# Substitutions in an antibody Fv against a DUF2922 protein

The target is a DUF2922 domain-containing protein from Chloroflexota, or possibly one domain of it.

Target sequence: MLMHDTKLLHVRFNGYSEELALDTLALRPNASDAELRVALAKHYDCAVEALDDYVVVREPQAIIIRPVAFYG

Starting Fv, with heavy chain (HC) and light chain (LC) each numbered sequentially: VH: EVQLVESGGGLVQPGRSLRLSCTTSGFKFSKTIISWFRQAPGKGLEWVGFIRSKFRGYTAEYAAFVKGRFTISRDDSRSIAYLQMTSLKPEDTAVYYCSRIDKEERGFKYWGQGTLVTVSS VL: DILMTQTPLSLSVTPGQPASISCKSSQSLVDEFGFNLLYWYLQKPGQSPQLLIYEASNRASGVPERFSGSGSGTDFTLKIRRVEAEDVGVYYCMQIFEMPPTFGQGTKVEIK

Computed backbone of the complex, before any changes:
Amino acid sequence: MLMHDTKLLHVRFNGYSEELALDTLALRPNASDAELRVALAKHYDCAVEALDDYVVVREPQAIIIRPVAFYG
Amino acid sequence: EVQLVESGGGLVQPGRSLRLSCTTSGFKFSKTIISWFRQAPGKGLEWVGFIRSKFRGYTAEYAAFVKGRFTISRDDSRSIAYLQMTSLKPEDTAVYYCSRIDKEERGFKYWGQGTLVTVSS
Amino acid sequence: DILMTQTPLSLSVTPGQPASISCKSSQSLVDEFGFNLLYWYLQKPGQSPQLLIYEASNRASGVPERFSGSGSGTDFTLKIRRVEAEDVGVYYCMQIFEMPPTFGQGTKVEIK
Repeated sequence: MLMHDTKLLHVRFNGYSEELALDTLALRPNASDAELRVALAKHYDCAVEALDDYVVVREPQAIIIRPVAFYG
Repeated sequence: EVQLVESGGGLVQPGRSLRLSCTTSGFKFSKTIISWFRQAPGKGLEWVGFIRSKFRGYTAEYAAFVKGRFTISRDDSRSIAYLQMTSLKPEDTAVYYCSRIDKEERGFKYWGQGTLVTVSS
Repeated sequence: DILMTQTPLSLSVTPGQPASISCKSSQSLVDEFGFNLLYWYLQKPGQSPQLLIYEASNRASGVPERFSGSGSGTDFTLKIRRVEAEDVGVYYCMQIFEMPPTFGQGTKVEIK
């Protein structure tokens, strides 16, 4: 039996992309955008304000966190 | 209400310098990217450059035609962005716009009214 | 740089009739997440650009439902289901997929 987290974070940060499980970041499935940003800032060891120009896009199968433009 | 107002345009001779201002209100200026665009009379839109926030190191990017002649800066305490133009050429004649990125609609939604720069002898 | 090509460059429309504008990019605008970083703007006479459509198909806030965007990859379309007099102006597509952001040449829409 294979159990897969049905919702992953797909993150592009500083030119690198990765997929993270919510439970890896100690987040519940209903985590707010603010909670996601705080957890990711901790994960990447940056100020939460460094994610100010990032967007959170929620889709049925994924949560996507990326720069608003120009993937840099 | 979100507002951006460009100023500092005018008539200037080739080879001279001019500083444009983008005065803003109604949003957290320090948290956003500010971009400059231009439009020559009767022509289409063209990107000039942008400047990132303090937490992205105030880094800036420029269009190739700038070739080191323009510098974008910002004063977060006053909520003003600047476009310093030097070595101006007649082909720099345009209406200059500033715009901010919007995270809800994930692009450049808010634009100022523009300021006309005319470079002519 | 990504070249953005609009067709037609000019369009004269009877009020109440549909209009369609094409934008083609020299390379794909779809990102690794499936978003097409393609935008449509309207510049009415004497005004600043107004965002109509973001990410190929999403209407910006306050934009009438008669505007719709579609397409993916390199081929994009803006449609106006029933053109009104207030829709006169120049329409631009723009990409923000990679630096530098670039615009199409513009499509002038007039009422005949």

All structures and all effects on binding described here come from computation, and none was measured.

## Variant 1: LC F33V and LC F35E

Both substitutions replace phenylalanines in CDR-L1. LC F33 packs against target H10, R12, I64 and R66, and LC F35 against target V57, I64 and R66.

The pair is predicted to be damaging, so the starting design remains the incumbent, the best so far. No reliable pose emerges. Valine offers less surface and glutamate brings charge to a largely hydrophobic patch, so either could be responsible.

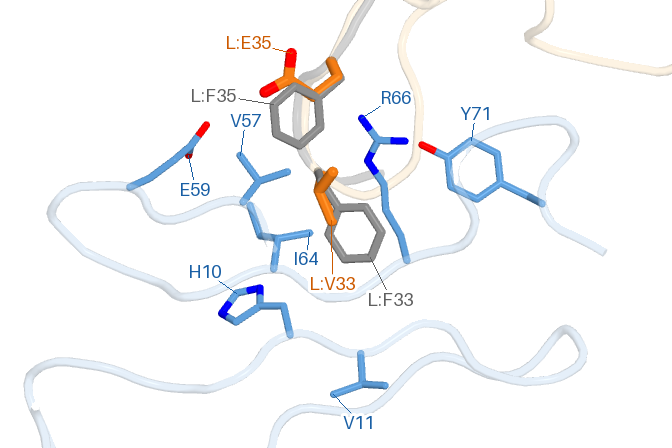
LC F33V and F35E laid onto the earlier pose, with old side chains gray, new ones orange, and target residues including H10, V57, I64 and R66 blue. Here and below, any dashes link polar atoms that lie close in one sampled model; only those that persist from model to model count as bonds in the text.

## Variant 2: HC K31F and LC F35Y

HC K31, in CDR-H1, forms a salt bridge with target D52. LC F35 rests on target V57, I64 and R66.

The result is a predicted loss, and the incumbent stays. The complex cannot be modelled with confidence. One substitution removes a charge pair and the other adds a hydroxyl beside nonpolar side chains, but their effects cannot be separated.

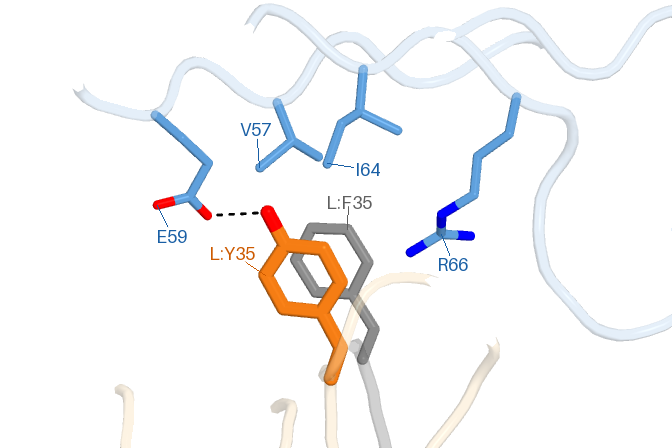
LC F35Y with target V57, E59, I64 and R66.

## Variant 3: HC K31E and LC L37Y

The charge of HC K31, the partner of target D52, is reversed. LC L37, in CDR-L1, packs against target Y71.

Together these are predicted to be highly advantageous, and the variant becomes the incumbent. LC Y37 hydrogen-bonds to target R12 and packs against target R66, A69 and F70. The target's C-terminal loop settles differently: HC F50 trades target F70 for Y71, while LC D31 gains packing on target F70 and a salt bridge to target R12.

Tyrosine, with both a ring and a hydroxyl, plausibly suits this mix of arginines and nonpolar residues. HC E31 still touches target D52 despite their like charges, and neither substitution can be credited alone.

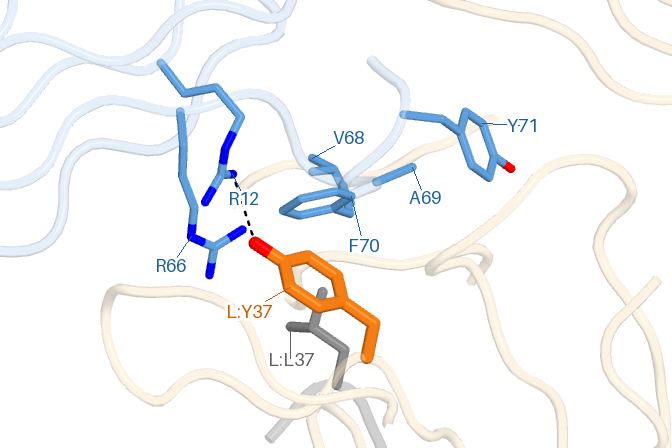
LC L37Y with target R12, R66, A69, F70 and Y71.

## Variant 4: LC I96W and LC E98W

In CDR-L3, LC I96 packs against target V68, A69 and Y71 and shares a backbone hydrogen bond with target F70. LC E98 only grazes target Y71.

The two tryptophans are predicted to be damaging and are not kept. LC W98 packs against target F70 and Y71, and LC F97 gains a backbone bond to target Y71. However, LC W96 loses both target Y71 and the bond to target F70, and HC F50 and LC P101 also lose target Y71. The added bulk probably displaces the target loop.

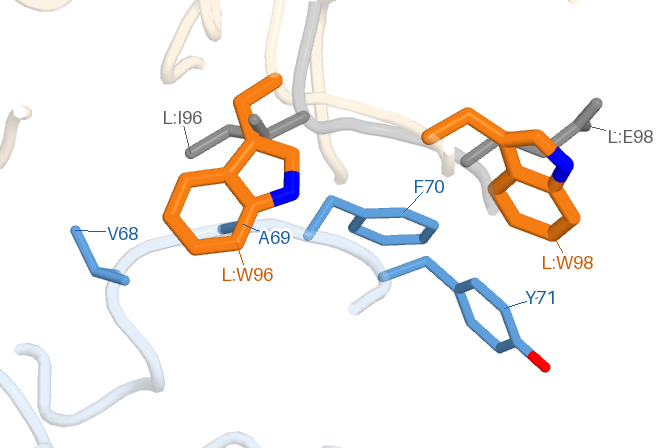
LC I96W and E98W with target V68, A69, F70 and Y71.

## Variant 5: LC E32K and LC F35I

LC E32, in CDR-L1, makes a salt bridge with target R12 and a hydrogen bond with target S17. LC F35 covers target V57, I64 and R66.

A large predicted loss leaves the incumbent in place. With no dependable pose, the reasons are conjectural: lysine would repel target R12, and isoleucine would cover less surface than a ring.

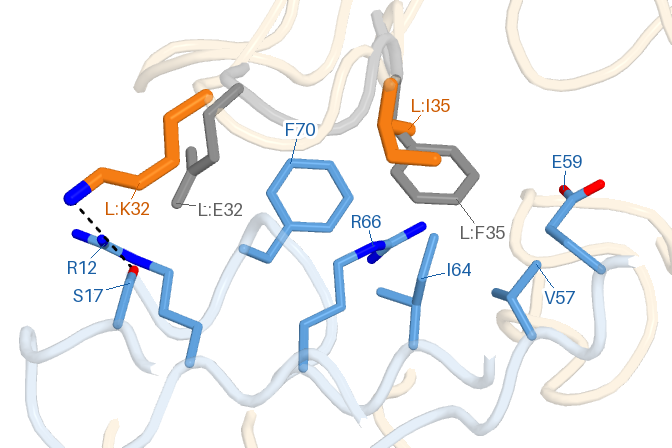
LC E32K and F35I with target R12, S17, V57, I64 and R66.

## Variant 6: HC R52S and LC I96W

HC R52, in CDR-H2, hydrogen-bonds to the backbone of target G72. LC I96 lies along the same target loop, bonded to the backbone of F70.

This combination is predicted to be damaging, and the incumbent stands. HC S52 makes no consistent target contact. LC W96 again keeps target V68 and A69 while losing Y71 and the backbone bond. The repeated pattern suggests that tryptophan is too large here, although it is never tested alone.

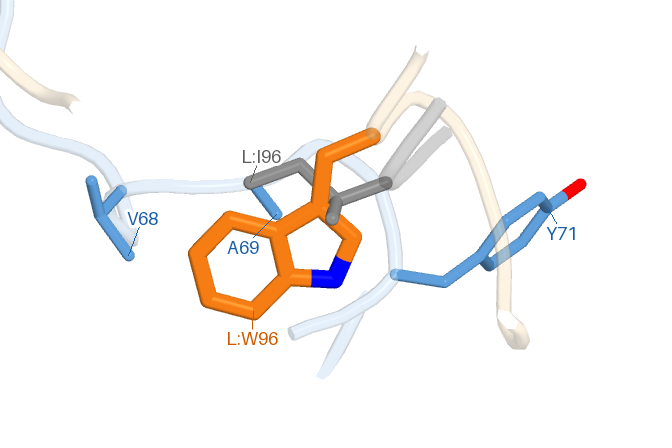
LC I96W with target V68, A69 and Y71.

## Variant 7: HC F50M

HC F50, in CDR-H2, packs against target Y71.

Methionine is predicted to be advantageous, giving a new incumbent. HC M50 touches the same tyrosine, so the contacts do not explain the gain. A flexible side chain may simply fit more comfortably against that ring.

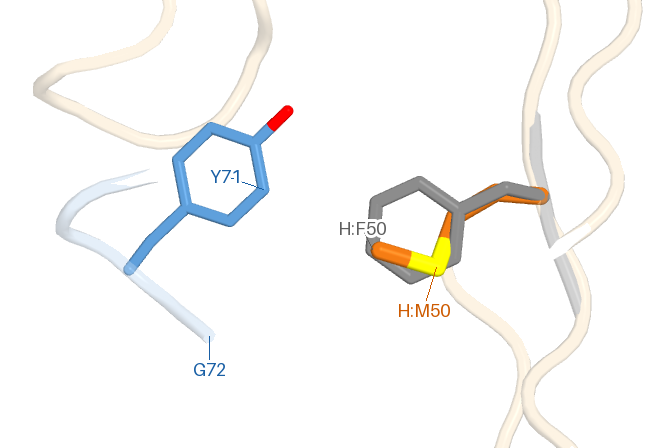
HC F50M with target Y71 and G72.

## Variant 8: LC F35I

This substitution now comes alone, replacing the ring that spans target V57, I64 and R66.

It is predicted to be severely damaging and is dropped. LC I35 retains only target R66, losing both hydrophobic partners. Being nonpolar is apparently not enough: the position seems to need the reach and flat face of phenylalanine.

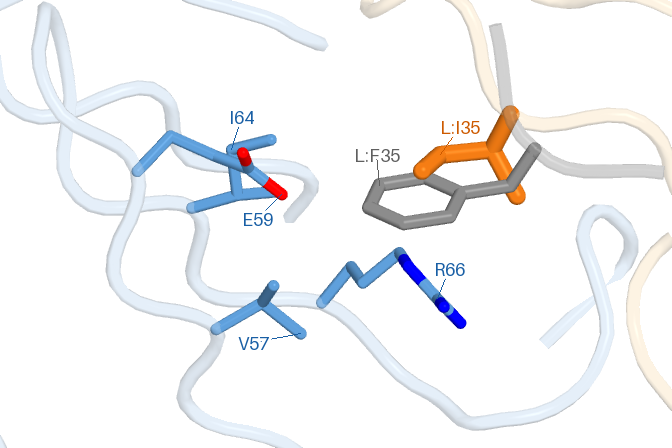
LC F35I with target V57, E59, I64 and R66.

## Variant 9: HC E31K and HC R106V

In the incumbent, HC E31 lies near the like charges of target E49 and D52. HC R106, in CDR-H3, packs against target V55 and V57, close to the positive target R66.

The variant shows a large predicted loss and is set aside. HC K31 restores the salt bridge to target D52, and HC V106 touches target V55 and V68 but not V57. Contacts also vanish between HC M50 and target Y71, HC R52 and target G72, and LC Y37 and target R66, though HC R56 picks up target G72. Relieving repulsion does not ensure a gain, perhaps because arginine's long side chain matters for packing.

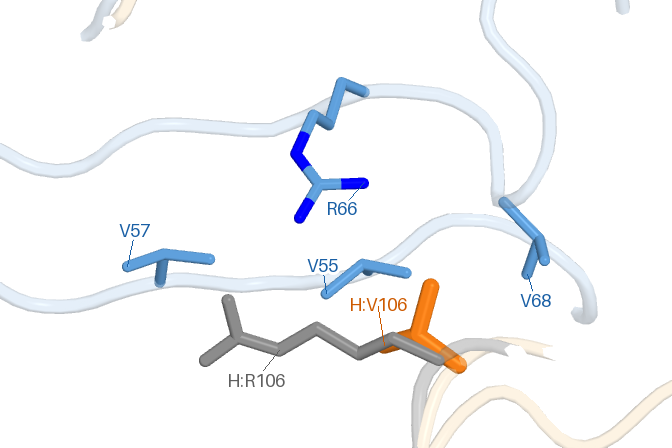
HC R106V with target V55, V57, R66 and V68.

## Variant 10: LC F35W and LC I96T

LC F35 sits on target V57, I64 and R66, while LC I96 packs against target V68, A69 and Y71.

Changing both is predicted to be very damaging, so the incumbent holds. No trustworthy pose is found. Tryptophan may crowd the first site, or the smaller, polar threonine may underfill the second.

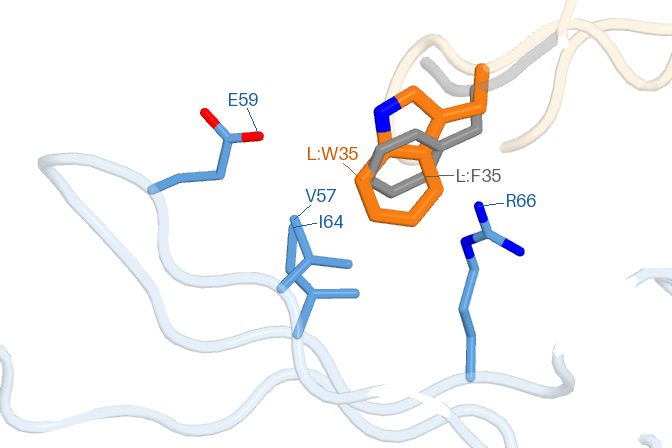
LC F35W with target V57, E59, I64 and R66.

## Variant 11: HC R56Q and HC K103P

HC R56, in CDR-H2, packs against target A50 and pairs with target D53. HC K103, in CDR-H3, bonds to the side chain and backbone of target D52 and packs against target D53 and Y54, near the positive target R37.

The predicted loss is large, and neither substitution is retained. The binding geometry is left uncertain. Both salt bridges to this acidic patch are removed at once, and proline may also distort CDR-H3.

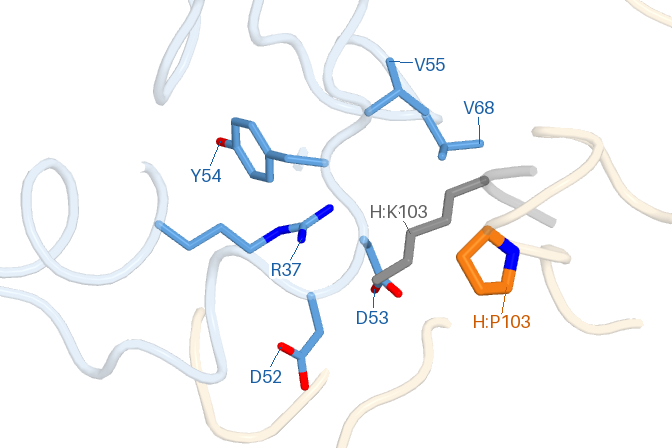
HC K103P with target R37, D52, D53 and Y54.

## Variant 12: HC F55R and HC K103H

HC F55, in CDR-H2, packs against target E49 and A50. HC K103 engages target D52, D53 and Y54.

The pair is predicted to be strongly damaging, leaving the incumbent unchanged. HC R55 forms salt bridges with target E49 and D52, but HC H103 moves to target V55 and V68, and HC M50 switches from target Y71 to F70. The new, probably exposed charge pairs seem unable to pay for this rearrangement.

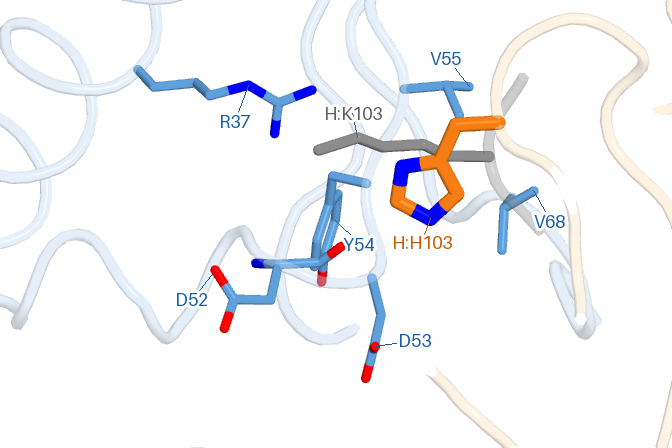
HC K103H with target D52, D53, Y54, V55 and V68.

## Variant 13: LC Y37W

LC Y37 hydrogen-bonds to target R12 and packs against target R66, A69 and F70.

Tryptophan brings a large predicted loss, so tyrosine stays. The variant yields no convincing pose. The bulkier ring lacks the hydroxyl, suggesting that this site depends on size and hydrogen bonding as well as aromatic character.

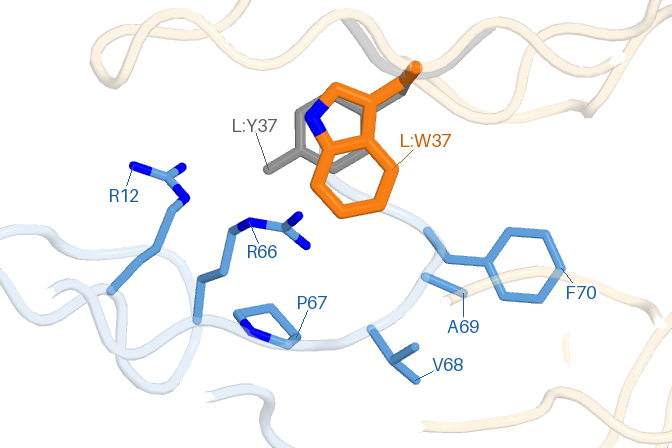
LC Y37W with target R12, R66, A69 and F70.

## Variant 14: HC K103L and LC I96L

HC K103 pairs with target D52 and packs against target D53 and Y54, close to target R37. LC I96 touches target V68, A69 and Y71 and bonds to the backbone of target F70.

This is a predicted gain, and both substitutions pass into the new incumbent. HC L103 gives up the bonds to target D52 but keeps the packing, with no charge to repel target R37. LC L96 preserves the backbone bond and contacts with target A69 and Y71. LC Y37 adds a hydrogen bond to target R66, while HC M50 loses target Y71. Leucine may fit either site better, but the credit cannot be divided.

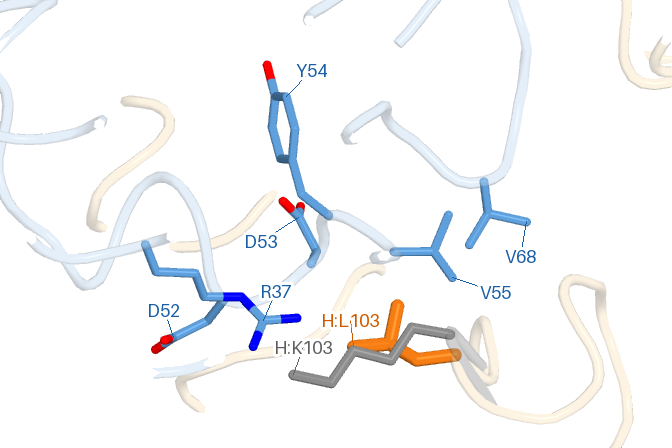
HC K103L with target R37, D52, D53 and Y54.

## Variant 15: LC D31Q and LC E98K

LC D31, in CDR-L1, forms a salt bridge with target R12 and packs against target F70. LC E98 lies at the edge of the interface, brushing target Y71.

These substitutions are predicted to be highly damaging and are discarded. LC Q31 packs against target Y71 instead, and LC K98 merely skims target F70 and G72. LC E32 and Y37 also lose their bonds to target R12, which suggests that the aspartate helps organize the network around that arginine.

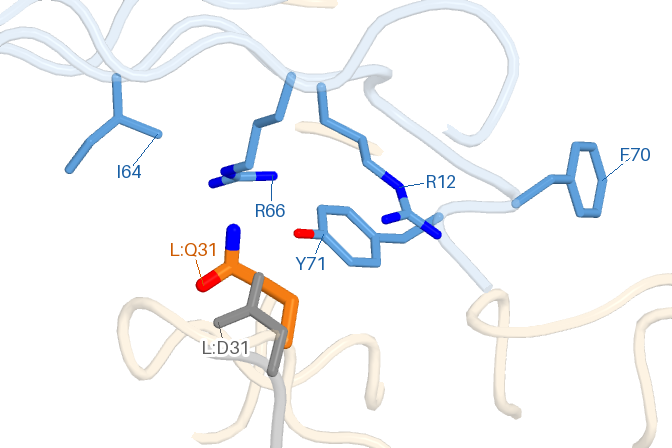
LC D31Q with target R12, F70 and Y71.

## Variant 16: HC I101A and LC F97S

HC I101, in CDR-H3, packs against target V68, and LC F97, in CDR-L3, against target F70.

The incumbent stays, as the predicted loss is large. No pose can be assigned confidently. Shrinking both side chains probably strips nonpolar support from the target's C-terminal loop.

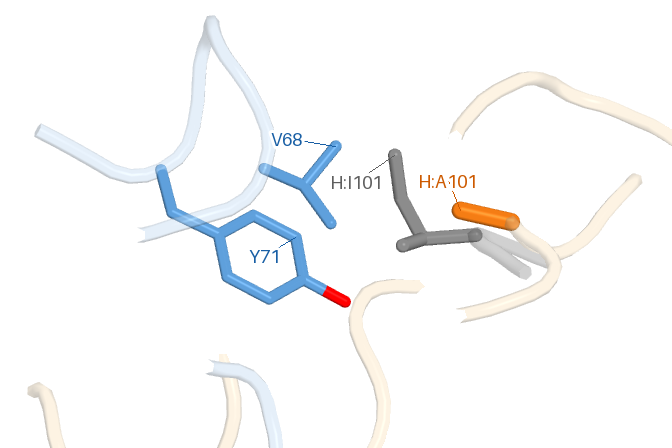
HC I101A with target V68 and Y71.

## Variant 17: HC G107F and LC F35I

HC G107, in CDR-H3, makes only marginal contact with target V68. LC F35 still spans target V57, I64 and R66.

The combination is predicted to be severely damaging and is not adopted. Its pose is unresolved. LC F35I alone produced a large predicted loss earlier, so it could suffice here, leaving the effect of HC G107F unknown.

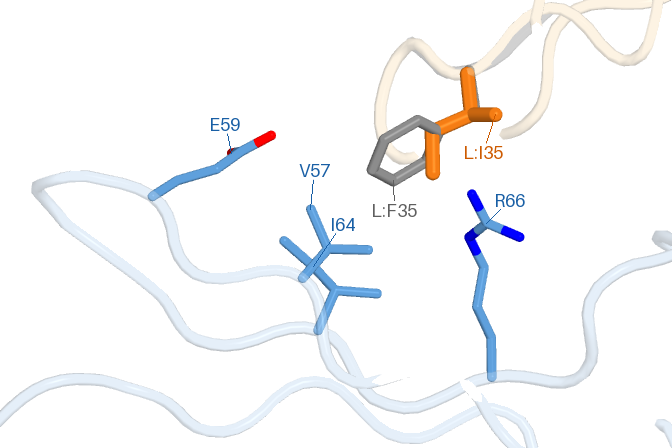
LC F35I laid onto the earlier pose, with target V57, E59, I64 and R66.

## What the predictions favor

The best design is variant 14, which carries HC K31E, F50M and K103L with LC L37Y and I96L. It is a large predicted gain over the start, with a confidently modelled interface.

Final sequence: VH: EVQLVESGGGLVQPGRSLRLSCTTSGFKFSETIISWFRQAPGKGLEWVGMIRSKFRGYTAEYAAFVKGRFTISRDDSRSIAYLQMTSLKPEDTAVYYCSRIDLEERGFKYWGQGTLVTVSS VL: DILMTQTPLSLSVTPGQPASISCKSSQSLVDEFGFNYLYWYLQKPGQSPQLLIYEASNRASGVPERFSGSGSGTDFTLKIRRVEAEDVGVYYCMQLFEMPPTFGQGTKVEIK

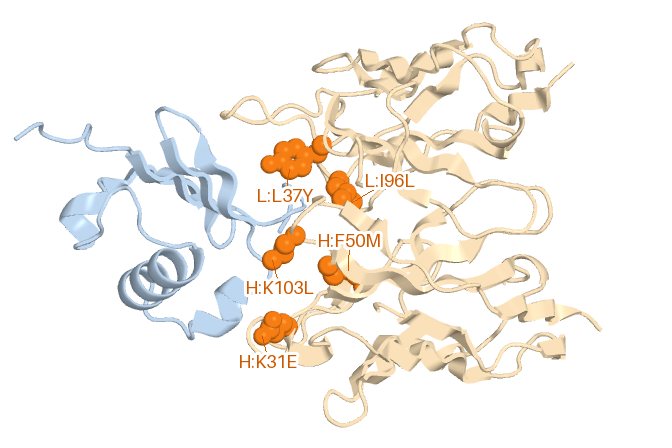
The final complex, with the target pale blue, the binder pale orange and the side chains that differ from the start as orange spheres.

On the target's strands, the predictions favor phenylalanine at LC 35 over V57, I64 and R66, with LC F33 alongside. Every variant replacing LC F35 is a predicted loss, though only isoleucine is tested alone. Target R12 and R66 appear to want acidic and hydrogen-bonding partners: LC D31 and E32 for the first, LC E55 for the second, and LC Y37 for both.

The target's loop from V68 to G72 favors fitted nonpolar packing from HC I101 and LC L96 and F97, with hydrogen bonds to its backbone from LC 96 and HC R52. Nearby, methionine is preferred to phenylalanine at HC 50.

Around the target's acidic patch, the best design keeps HC R56 paired with D53 and relies on packing from HC F55 and L103, with HC R106 lying across target V55 and V57. A salt bridge to target D52 appears dispensable.

The predictions argue against tryptophan at LC 37 or 96, against shrinking the nonpolar contacts or removing the acids around target R12, and against trading established packing for extra charge pairs.